# Designing a minibinder against Rotaria D-aminoacyl-tRNA deacylase

The target is D-aminoacyl-tRNA deacylase from Rotaria, possibly just one domain of the protein. Enzymes of this family remove D-amino acids mistakenly attached to tRNA.

Target sequence: MSNIRVRCLLQQCTKATLRLQDESEVTINRGMIIFVAFLKHAQLDDVIKLAKEIATVKLCESDDGLKTIVDLPGDLLIIPQATLGGRLNVHRFQYHNNINRDTGLEFYDKLVSNLRELCSQNKDNVVHAGSYGIKQIYSCETNGPAIHIIEY

The starting design is a helical minibinder of 92 residues: GDRELLADLSREAEKALRYARRNPDNTRQMNFDYRYLRINLRYLKKRGVSPVKIRRYRRYFRQVRRVYRRALKKAGNSEALAALDADDDDDD

Predicted complex (target, then binder):
């Protein structure tokens, strides 16, 4: 797994809430929770590619089969999760391959902005995002485990 | 490198244009394609890729935008048209 640039985990949900340190809350309805980490060699075009892949992956369950979040409009909750960049070495996760903090913040903000733009036509597509570099309380309800990984 | 990225983006832009022409009522897909092409155009400009090198990509982008605008007018979608007009101010 050398040279991995992005690790992203997608989880389907019926509802999710993220509580920020300033006591505000963001809540989404049916949709996807997106956990993301950027690794050391990530470039800005990787961020654009990830946004497209999240918006076009067929993971949303419908009576007619799996659809994209754009075709079966739903919400996105984007959560920065640097621990996804961790590599287990013996008994400890190591994070030295994570992207530096300032570039990671830039890429995270761009991912959120790109997803908002790609989903902008449909008022039923709400995009919420957590704050980069801050521990935030998260909860969700699912209709069964539906976790997938985008990694490249 | 930049040459491979631009070749890939130009192929995607051409595909989006063909789709828009064949499917003049699918404004949802046209919006997605338009937005994706616009994101990449801004990225190429920010990266400093010369206007000469992006000319083909930009030409496809403008044609997709024109087809999309025409479809929005036919559908009577004034909100999306206003958003498109706002984007036009930002394209330079």
């Amino acid at each position: 797994m050398s040279n991995i640039r992005v690790r992203c985990l997608l989880q389907q949900c019926t509802k999710a809430t993220l509580r920020l340190q300033d006591e505000s809350e963001v809540t989404i309805n049916r949709g996807m929770i997106i956990f993301v980490a950027f690794l050391k060699h990530a470039q800005l075009d990787d961020v654009i590619k990830l946004a497209k892949e999240i918006a076009t992956v067929k993971l949303c369950e419908s009576d007619d089969g799996l659809k994209t979040i754009v075709d079966l409009p739903g919400d996105l909750l984007i959560i920065p999760q640097a621990t996804l960049g961790g590599r287990l070495n013996v008994h400890r996760f190591q994070y030295h391959n994570n992207i530096n903090r300032d570039t990671g913040l830039e890429f995270y903000d761009k991912l959120v902005s790109n997803l908002r733009e790609l989903c902008s036509q449909n008022k039923d597509n709400v995009v919420h995002a957590g704050s980069y570099g801050i521990k935030q309380i998260y909860s969700c309800e699912t209709n069964g485990p539906a976790i997938h990984i985008i990694e490249y | 490198g930049d040459r491979e990225l631009l070749a890939d983006l130009s192929r995607e832009a051409e595909k989006a244009l063909r789709y828009a022409r064949r499917n003049p009522d699918n404004t949802r897909q046209m919006n997605f394609d338009y937005r994706y092409l616009r994101i990449n155009l801004r990225y190429l400009k920010k990266r400093g890729v010369s206007p000469v090198k992006i000319r083909r990509y930009r030409r496809y982008f403008r044609q997709v935008r024109r087809v999309y605008r025409r479809a929005l007018k036919k559908a009577g979608n004034s909100e999306a048209l206003a958003a498109l007009d706002a984007d036009d101010d930002d394209d330079d």

The site lies mainly on two target helices, one carrying L44, D45, I48, K49, K52, A55 and T56, the other E106, K110, N114, E117 and L118. The binder initially meets them mostly through its helix 2, with E12 reaching over from helix 1.

Each step makes substitutions in the parent sequence, the best design so far, and is compared with it. All structures and effects come from calculations on the modelled interface, not from experiments.

## Step 1. F32→R, R42→E and Y68→L

Predicted binding is far weaker, and the parent sequence stays. The variant has no reliable pose, so only the old contacts can guide us. Binder F32 lay against target A55, T56, V70 and L118, a largely nonpolar patch ill suited to arginine. Binder R42 formed a salt bridge with target E117, which glutamate would repel, while Y68 only grazed target Q121. Either of the first two substitutions could explain the loss.

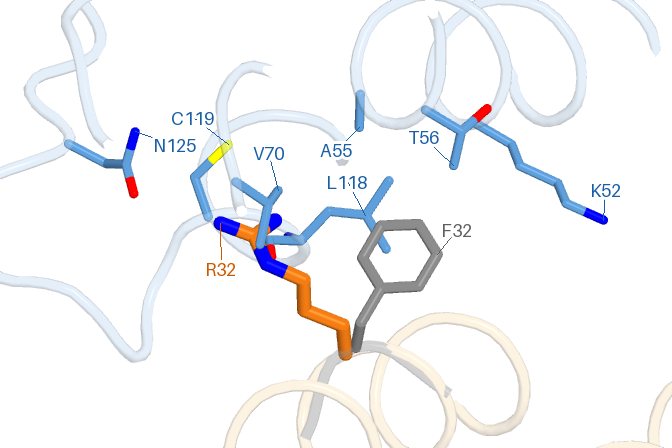
F32→R, with the variant laid onto the earlier pose near target A55, T56, V70 and L118; old side chains are gray, new ones orange and target residues blue. Here and below, any dashes link polar atoms that lie close in one sampled model; some don't hold up in repeat predictions, and the text doesn't count them.

## Step 2. E12→L, F32→V and R42→K

This combination ranks much lower and is dropped, with no convincing placement on the target. Lysine keeps the charge at binder position 42, but leucine cannot replace the salt bridge from E12 to target K52. Valine is nonpolar, yet probably too short to cover the patch beneath F32. Their separate costs are unknown.

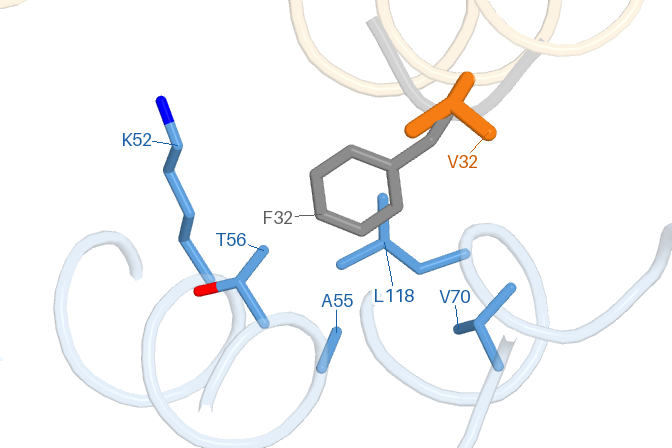
F32→V beside target K52, A55, T56, V70 and L118.

## Step 3. D8→Y and A80→L

The pair comes out ahead in the prediction and becomes the parent sequence. Binder D8 had no lasting contact, whereas Y8 rests against target D45, I48 and K49. Position 80, in helix 4, has no stable contact before or after.

The pose also shifts. Binder L5 gains target L44, D45 and I48, while R28, N31 and R35 lose their packing against V70, Q121 and L118, respectively. A broad ring that draws helix 1 onto the target is a plausible cause of the gain, although Y8 is not tested apart from L80.

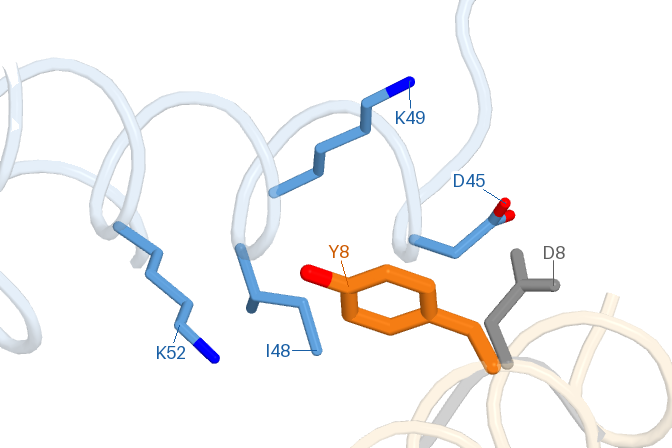
D8→Y, with the old binder laid onto the new pose, near target D45, I48, K49 and K52.

## Step 4. L9→M, N40→D and R47→I

The calculation disfavors these substitutions, and none is kept. Binder M9 loses the contact L9 had with target I48. N40 touched I48 and hydrogen-bonded to target K110 and N114; D40 instead pairs with K52. At binder position 47, isoleucine gives up both the packing on target L44 and the salt bridge to E106.

In the shifted pose, binder L5 comes off the target. New contacts, including a salt bridge from binder R38 to target E117, apparently do not compensate.

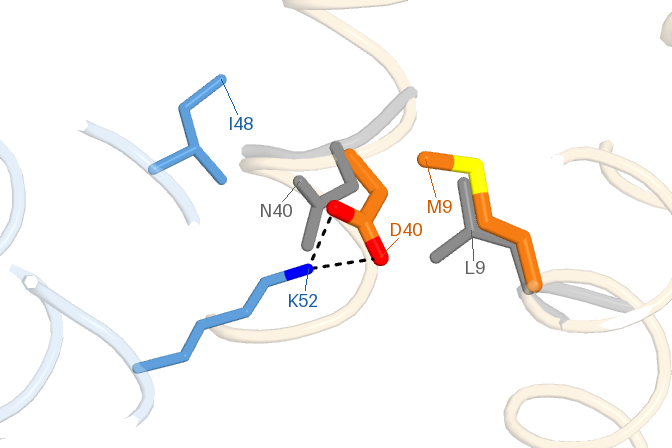
N40→D and L9→M, with the old binder laid onto the new pose, near target I48 and K52.

## Step 5. E4→D

Predicted binding is essentially unchanged, so E4 remains. Both acids merely brush target D45. Shortening the side chain leaves a negative charge near an acidic part of the target, with no new interaction to show for it.

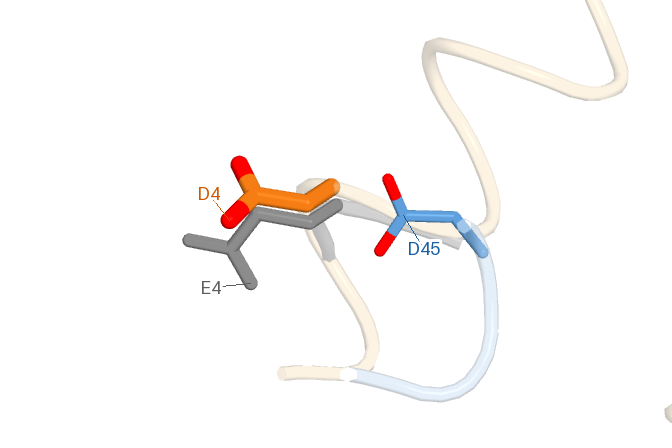
E4→D beside target D45.

## Step 6. E4→R

Predicted binding is stronger, and R4 joins the parent sequence. Where glutamate hardly reached the target, arginine lies against Q43 and D45 and forms salt bridges with D45 and D46. It also approaches the positively charged target R5, but the acidic partners appear to outweigh that repulsion. Because this is a lone substitution, the gain belongs to position 4, and comparison with aspartate suggests that a long, positive side chain is what suits it.

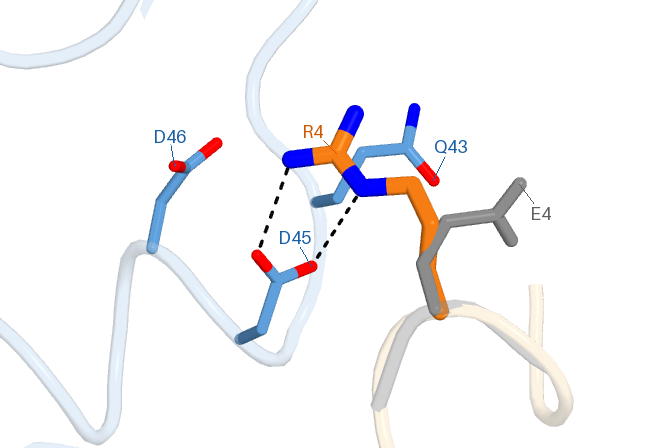
E4→R beside target Q43, D45 and D46.

## Step 7. P51→R

The variant ranks level with the parent sequence and is not adopted. Binder position 51 is in helix 3, where neither proline nor arginine engages the target. An added positive charge seems to offer little without a partner in reach.

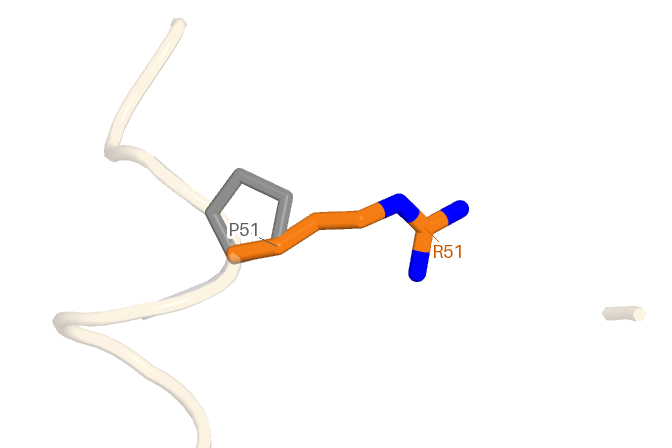
P51→R, with no target residue close enough to draw.

## Step 8. E12→V, D33→E and N40→F

These three fall far behind in the prediction and are discarded. No dependable pose emerges. Valine removes the charge that paired binder E12 with target K52. Phenylalanine is bulkier than N40 and cannot make its hydrogen bonds to target K110 and N114. Binder D33 had no consistent contact, so suspicion falls mainly on the other two positions.

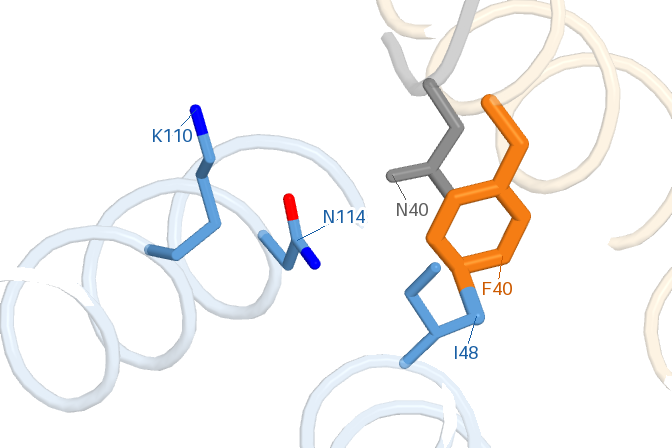
N40→F beside target I48, K110 and N114.

## Step 9. R28→M, I39→R and Y43→F

The calculation strongly disfavors this set, leaving the parent sequence in place. In that parent, binder R28 pairs with target D71, I39 rests on N114 and E117, and Y43 lies against L44 and K110 while hydrogen-bonding to E106. Methionine removes the charge and phenylalanine the hydroxyl. Arginine at 39 might pair with E117, but might also crowd the interface. Without a trustworthy pose, these possibilities cannot be separated.

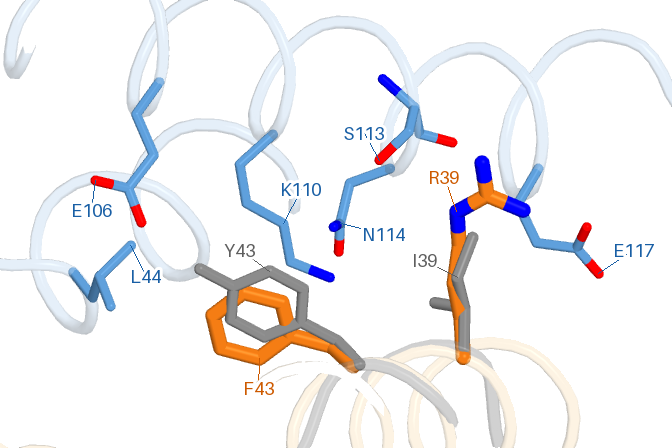
Y43→F and I39→R, with the variant laid onto the earlier pose, near target L44, E106, K110, N114 and E117.

## Step 10. Y36→F, N40→Q and V52→R

This variant ranks higher, and all three substitutions carry forward. Binder F36 keeps the tyrosine's packing against target I48, K52 and L118, but lacks its hydrogen bond to the I48 backbone. Q40 preserves the contact with I48 and the hydrogen bonds to K110 and N114. Binder position 52 makes no persistent contact with either side chain.

Elsewhere, binder I39 gains target L118, while L5 loses I48 and R35 loses its packing and salt bridge with E117. A less polar ring and a longer amide may fit better, but the contacts do not clearly explain the gain.

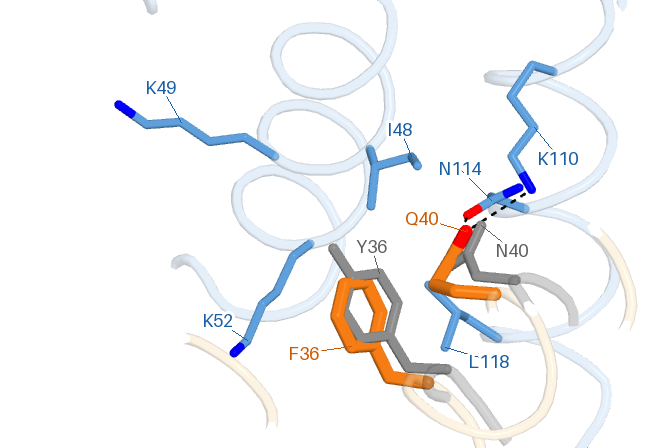
Y36→F and N40→Q among target I48, K52, K110, N114 and L118.

## Step 11. K53→R

The calculation finds little to choose between the two, and K53 is retained. This helix 3 position of the binder keeps its positive charge and still has no regular contact with the target.

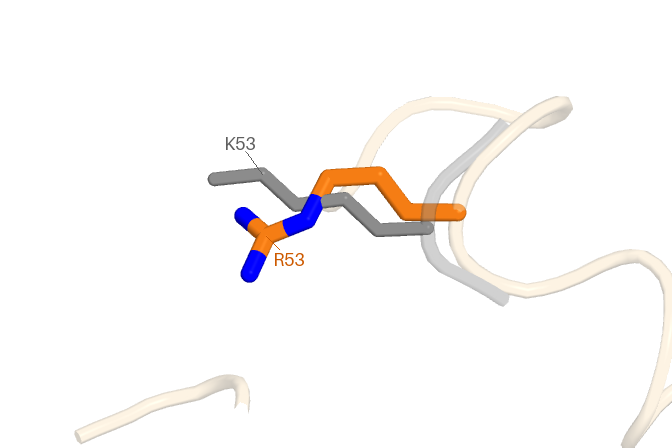
K53→R, with no target residue within drawing distance.

## Step 12. R4→E, Y8→H and F36→Y

Predicted binding is much weaker, so the parent sequence stands. Returning binder position 4 to glutamate removes its contacts, including the salt bridges to target D45 and D46. The smaller H8 keeps I48 but loses D45 and K49. Y36 holds K52 and L118 yet loses I48, without recovering its earlier hydrogen bond.

Binder I39 picks up target N114, apparently too little to offset this. The loss agrees with the isolated result for R4, though the shares of positions 8 and 36 remain uncertain.

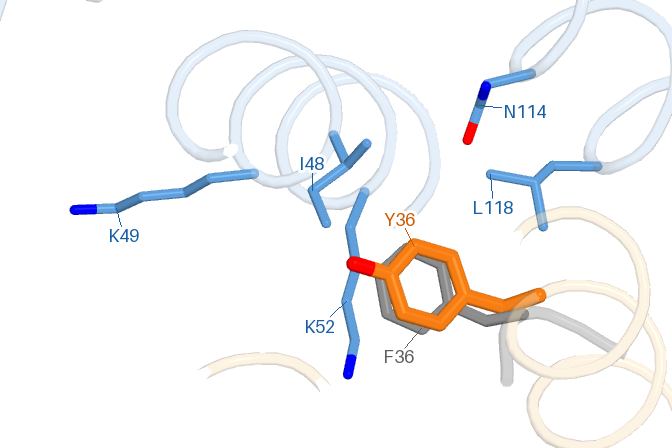
F36→Y beside target I48, K49, K52, N114 and L118.

## Step 13. S10→T and Q63→K

The pair ranks about the same as the parent sequence and is set aside. Neither binder position holds a contact with the target, before or after. Binder R35 gains packing on target L118 and L9 loses I48, with no evident net effect.

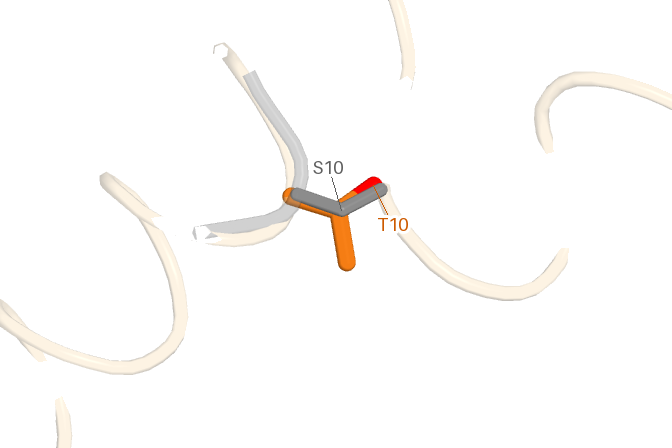
S10→T, with no target residue near enough to show.

## Step 14. L5→V

Predicted binding holds steady, and the parent sequence keeps L5. Valine touches target L44 and D45 just as leucine does. This spot on helix 1 seems to accept a smaller nonpolar side chain, without rewarding it.

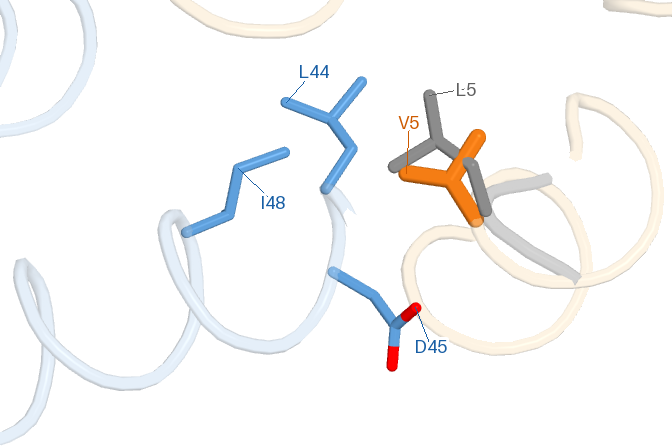
L5→V beside target L44, D45 and I48.

## Step 15. R35→L and Y43→A

The variant comes out roughly even in the prediction and is not carried forward. Binder R35 hydrogen-bonded to the backbone of target E117 and L118 and touched Q121; leucine instead packs against L118 and Q121. Y43 covered target L44 and K110, whereas alanine scarcely reaches K110.

Also lost are binder L9's contact with I48, Q40's hydrogen bond to K110 and R47's salt bridge to E106. Leucine's packing may compensate, or these interactions may contribute little. The contacts alone do not explain the tie.

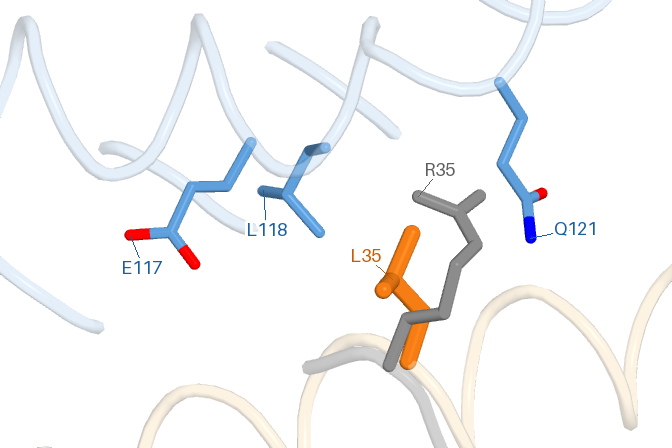
R35→L beside target E117, L118 and Q121.

## Step 16. D25→G

The ranking hardly moves, and D25 stays. It sits in a binder loop, where neither aspartate nor the more flexible glycine has a lasting target contact. Binder R35 gains packing on target L118, again without a clear predicted benefit.

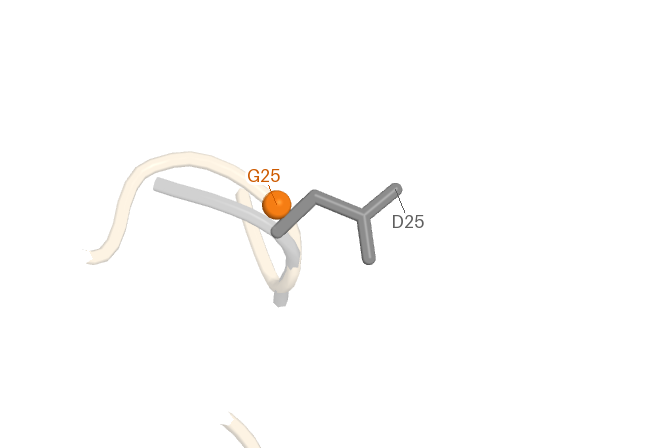
D25→G, with no target residue close enough to include.

## Step 17. R28→L and F32→Y

This pair ranks far lower and is rejected, yielding no reliable pose. Leucine cannot maintain the salt bridge from binder R28 to target D71. Tyrosine adds a hydroxyl where F32 fits against target K52, A55, T56 and L118, and burying that group without a partner could be costly. Either substitution, or both, may be responsible.

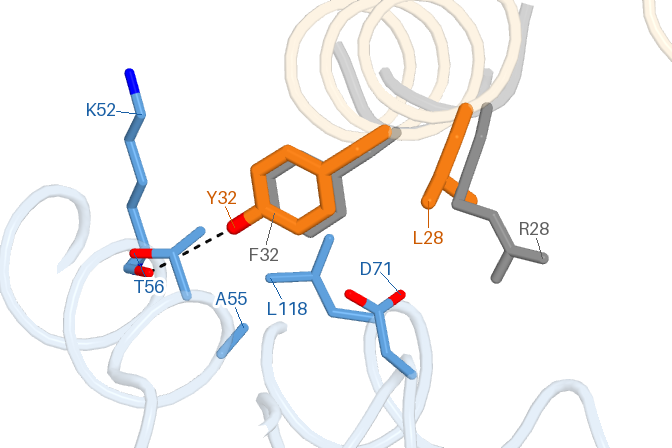
F32→Y and R28→L near target K52, A55, T56, D71 and L118.

## The final design

The best design is the one from step 10: GDRRLLAYLSREAEKALRYARRNPDNTRQMNFDYRFLRIQLRYLKKRGVSPRKIRRYRRYFRQVRRVYRRALKKAGNSELLAALDADDDDDD

It carries E4→R, D8→Y, Y36→F, N40→Q, V52→R and A80→L. It ranks far above the starting design, and its interface is predicted with confidence.

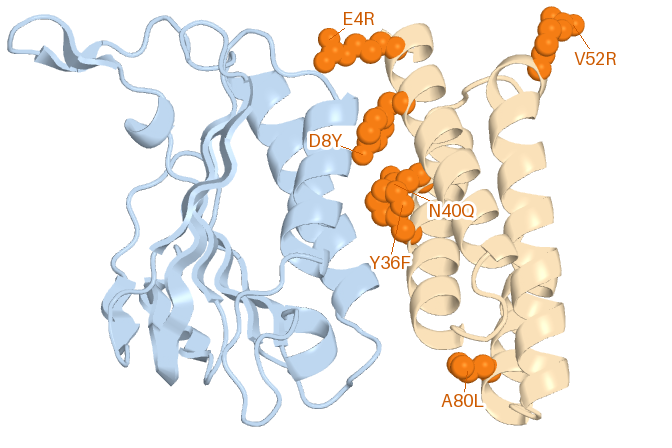
The final complex, with the target pale blue, the binder pale orange and side chains that differ from the start as orange spheres.

## What this target wants from a binder

The predictions favor a binder that engages the site with both helix 1 and helix 2. On helix 1, the clearest preference is arginine rather than an acid at position 4, facing target D45 and D46. The best design also has tyrosine at 8 and leucine at 9 against target I48, and glutamate at 12 opposite K52. Position 5 accepts leucine or valine.

On helix 2, the favored arrangement has phenylalanines at 32 and 36 and isoleucine at 39 around target L118. A neutral amide at 40 bonds to target K110 and N114, and arginine at 28 pairs with D71. Positions 35 and 43 tolerate at least one joint replacement, even with the loss of R47's salt bridge to E106.

The predictions argue against removing the charge at binder positions 12 or 28, replacing F32, or putting aspartate or phenylalanine at 40, though each warning rests on combined substitutions. Changes confined to positions away from the interface bring no predicted gain.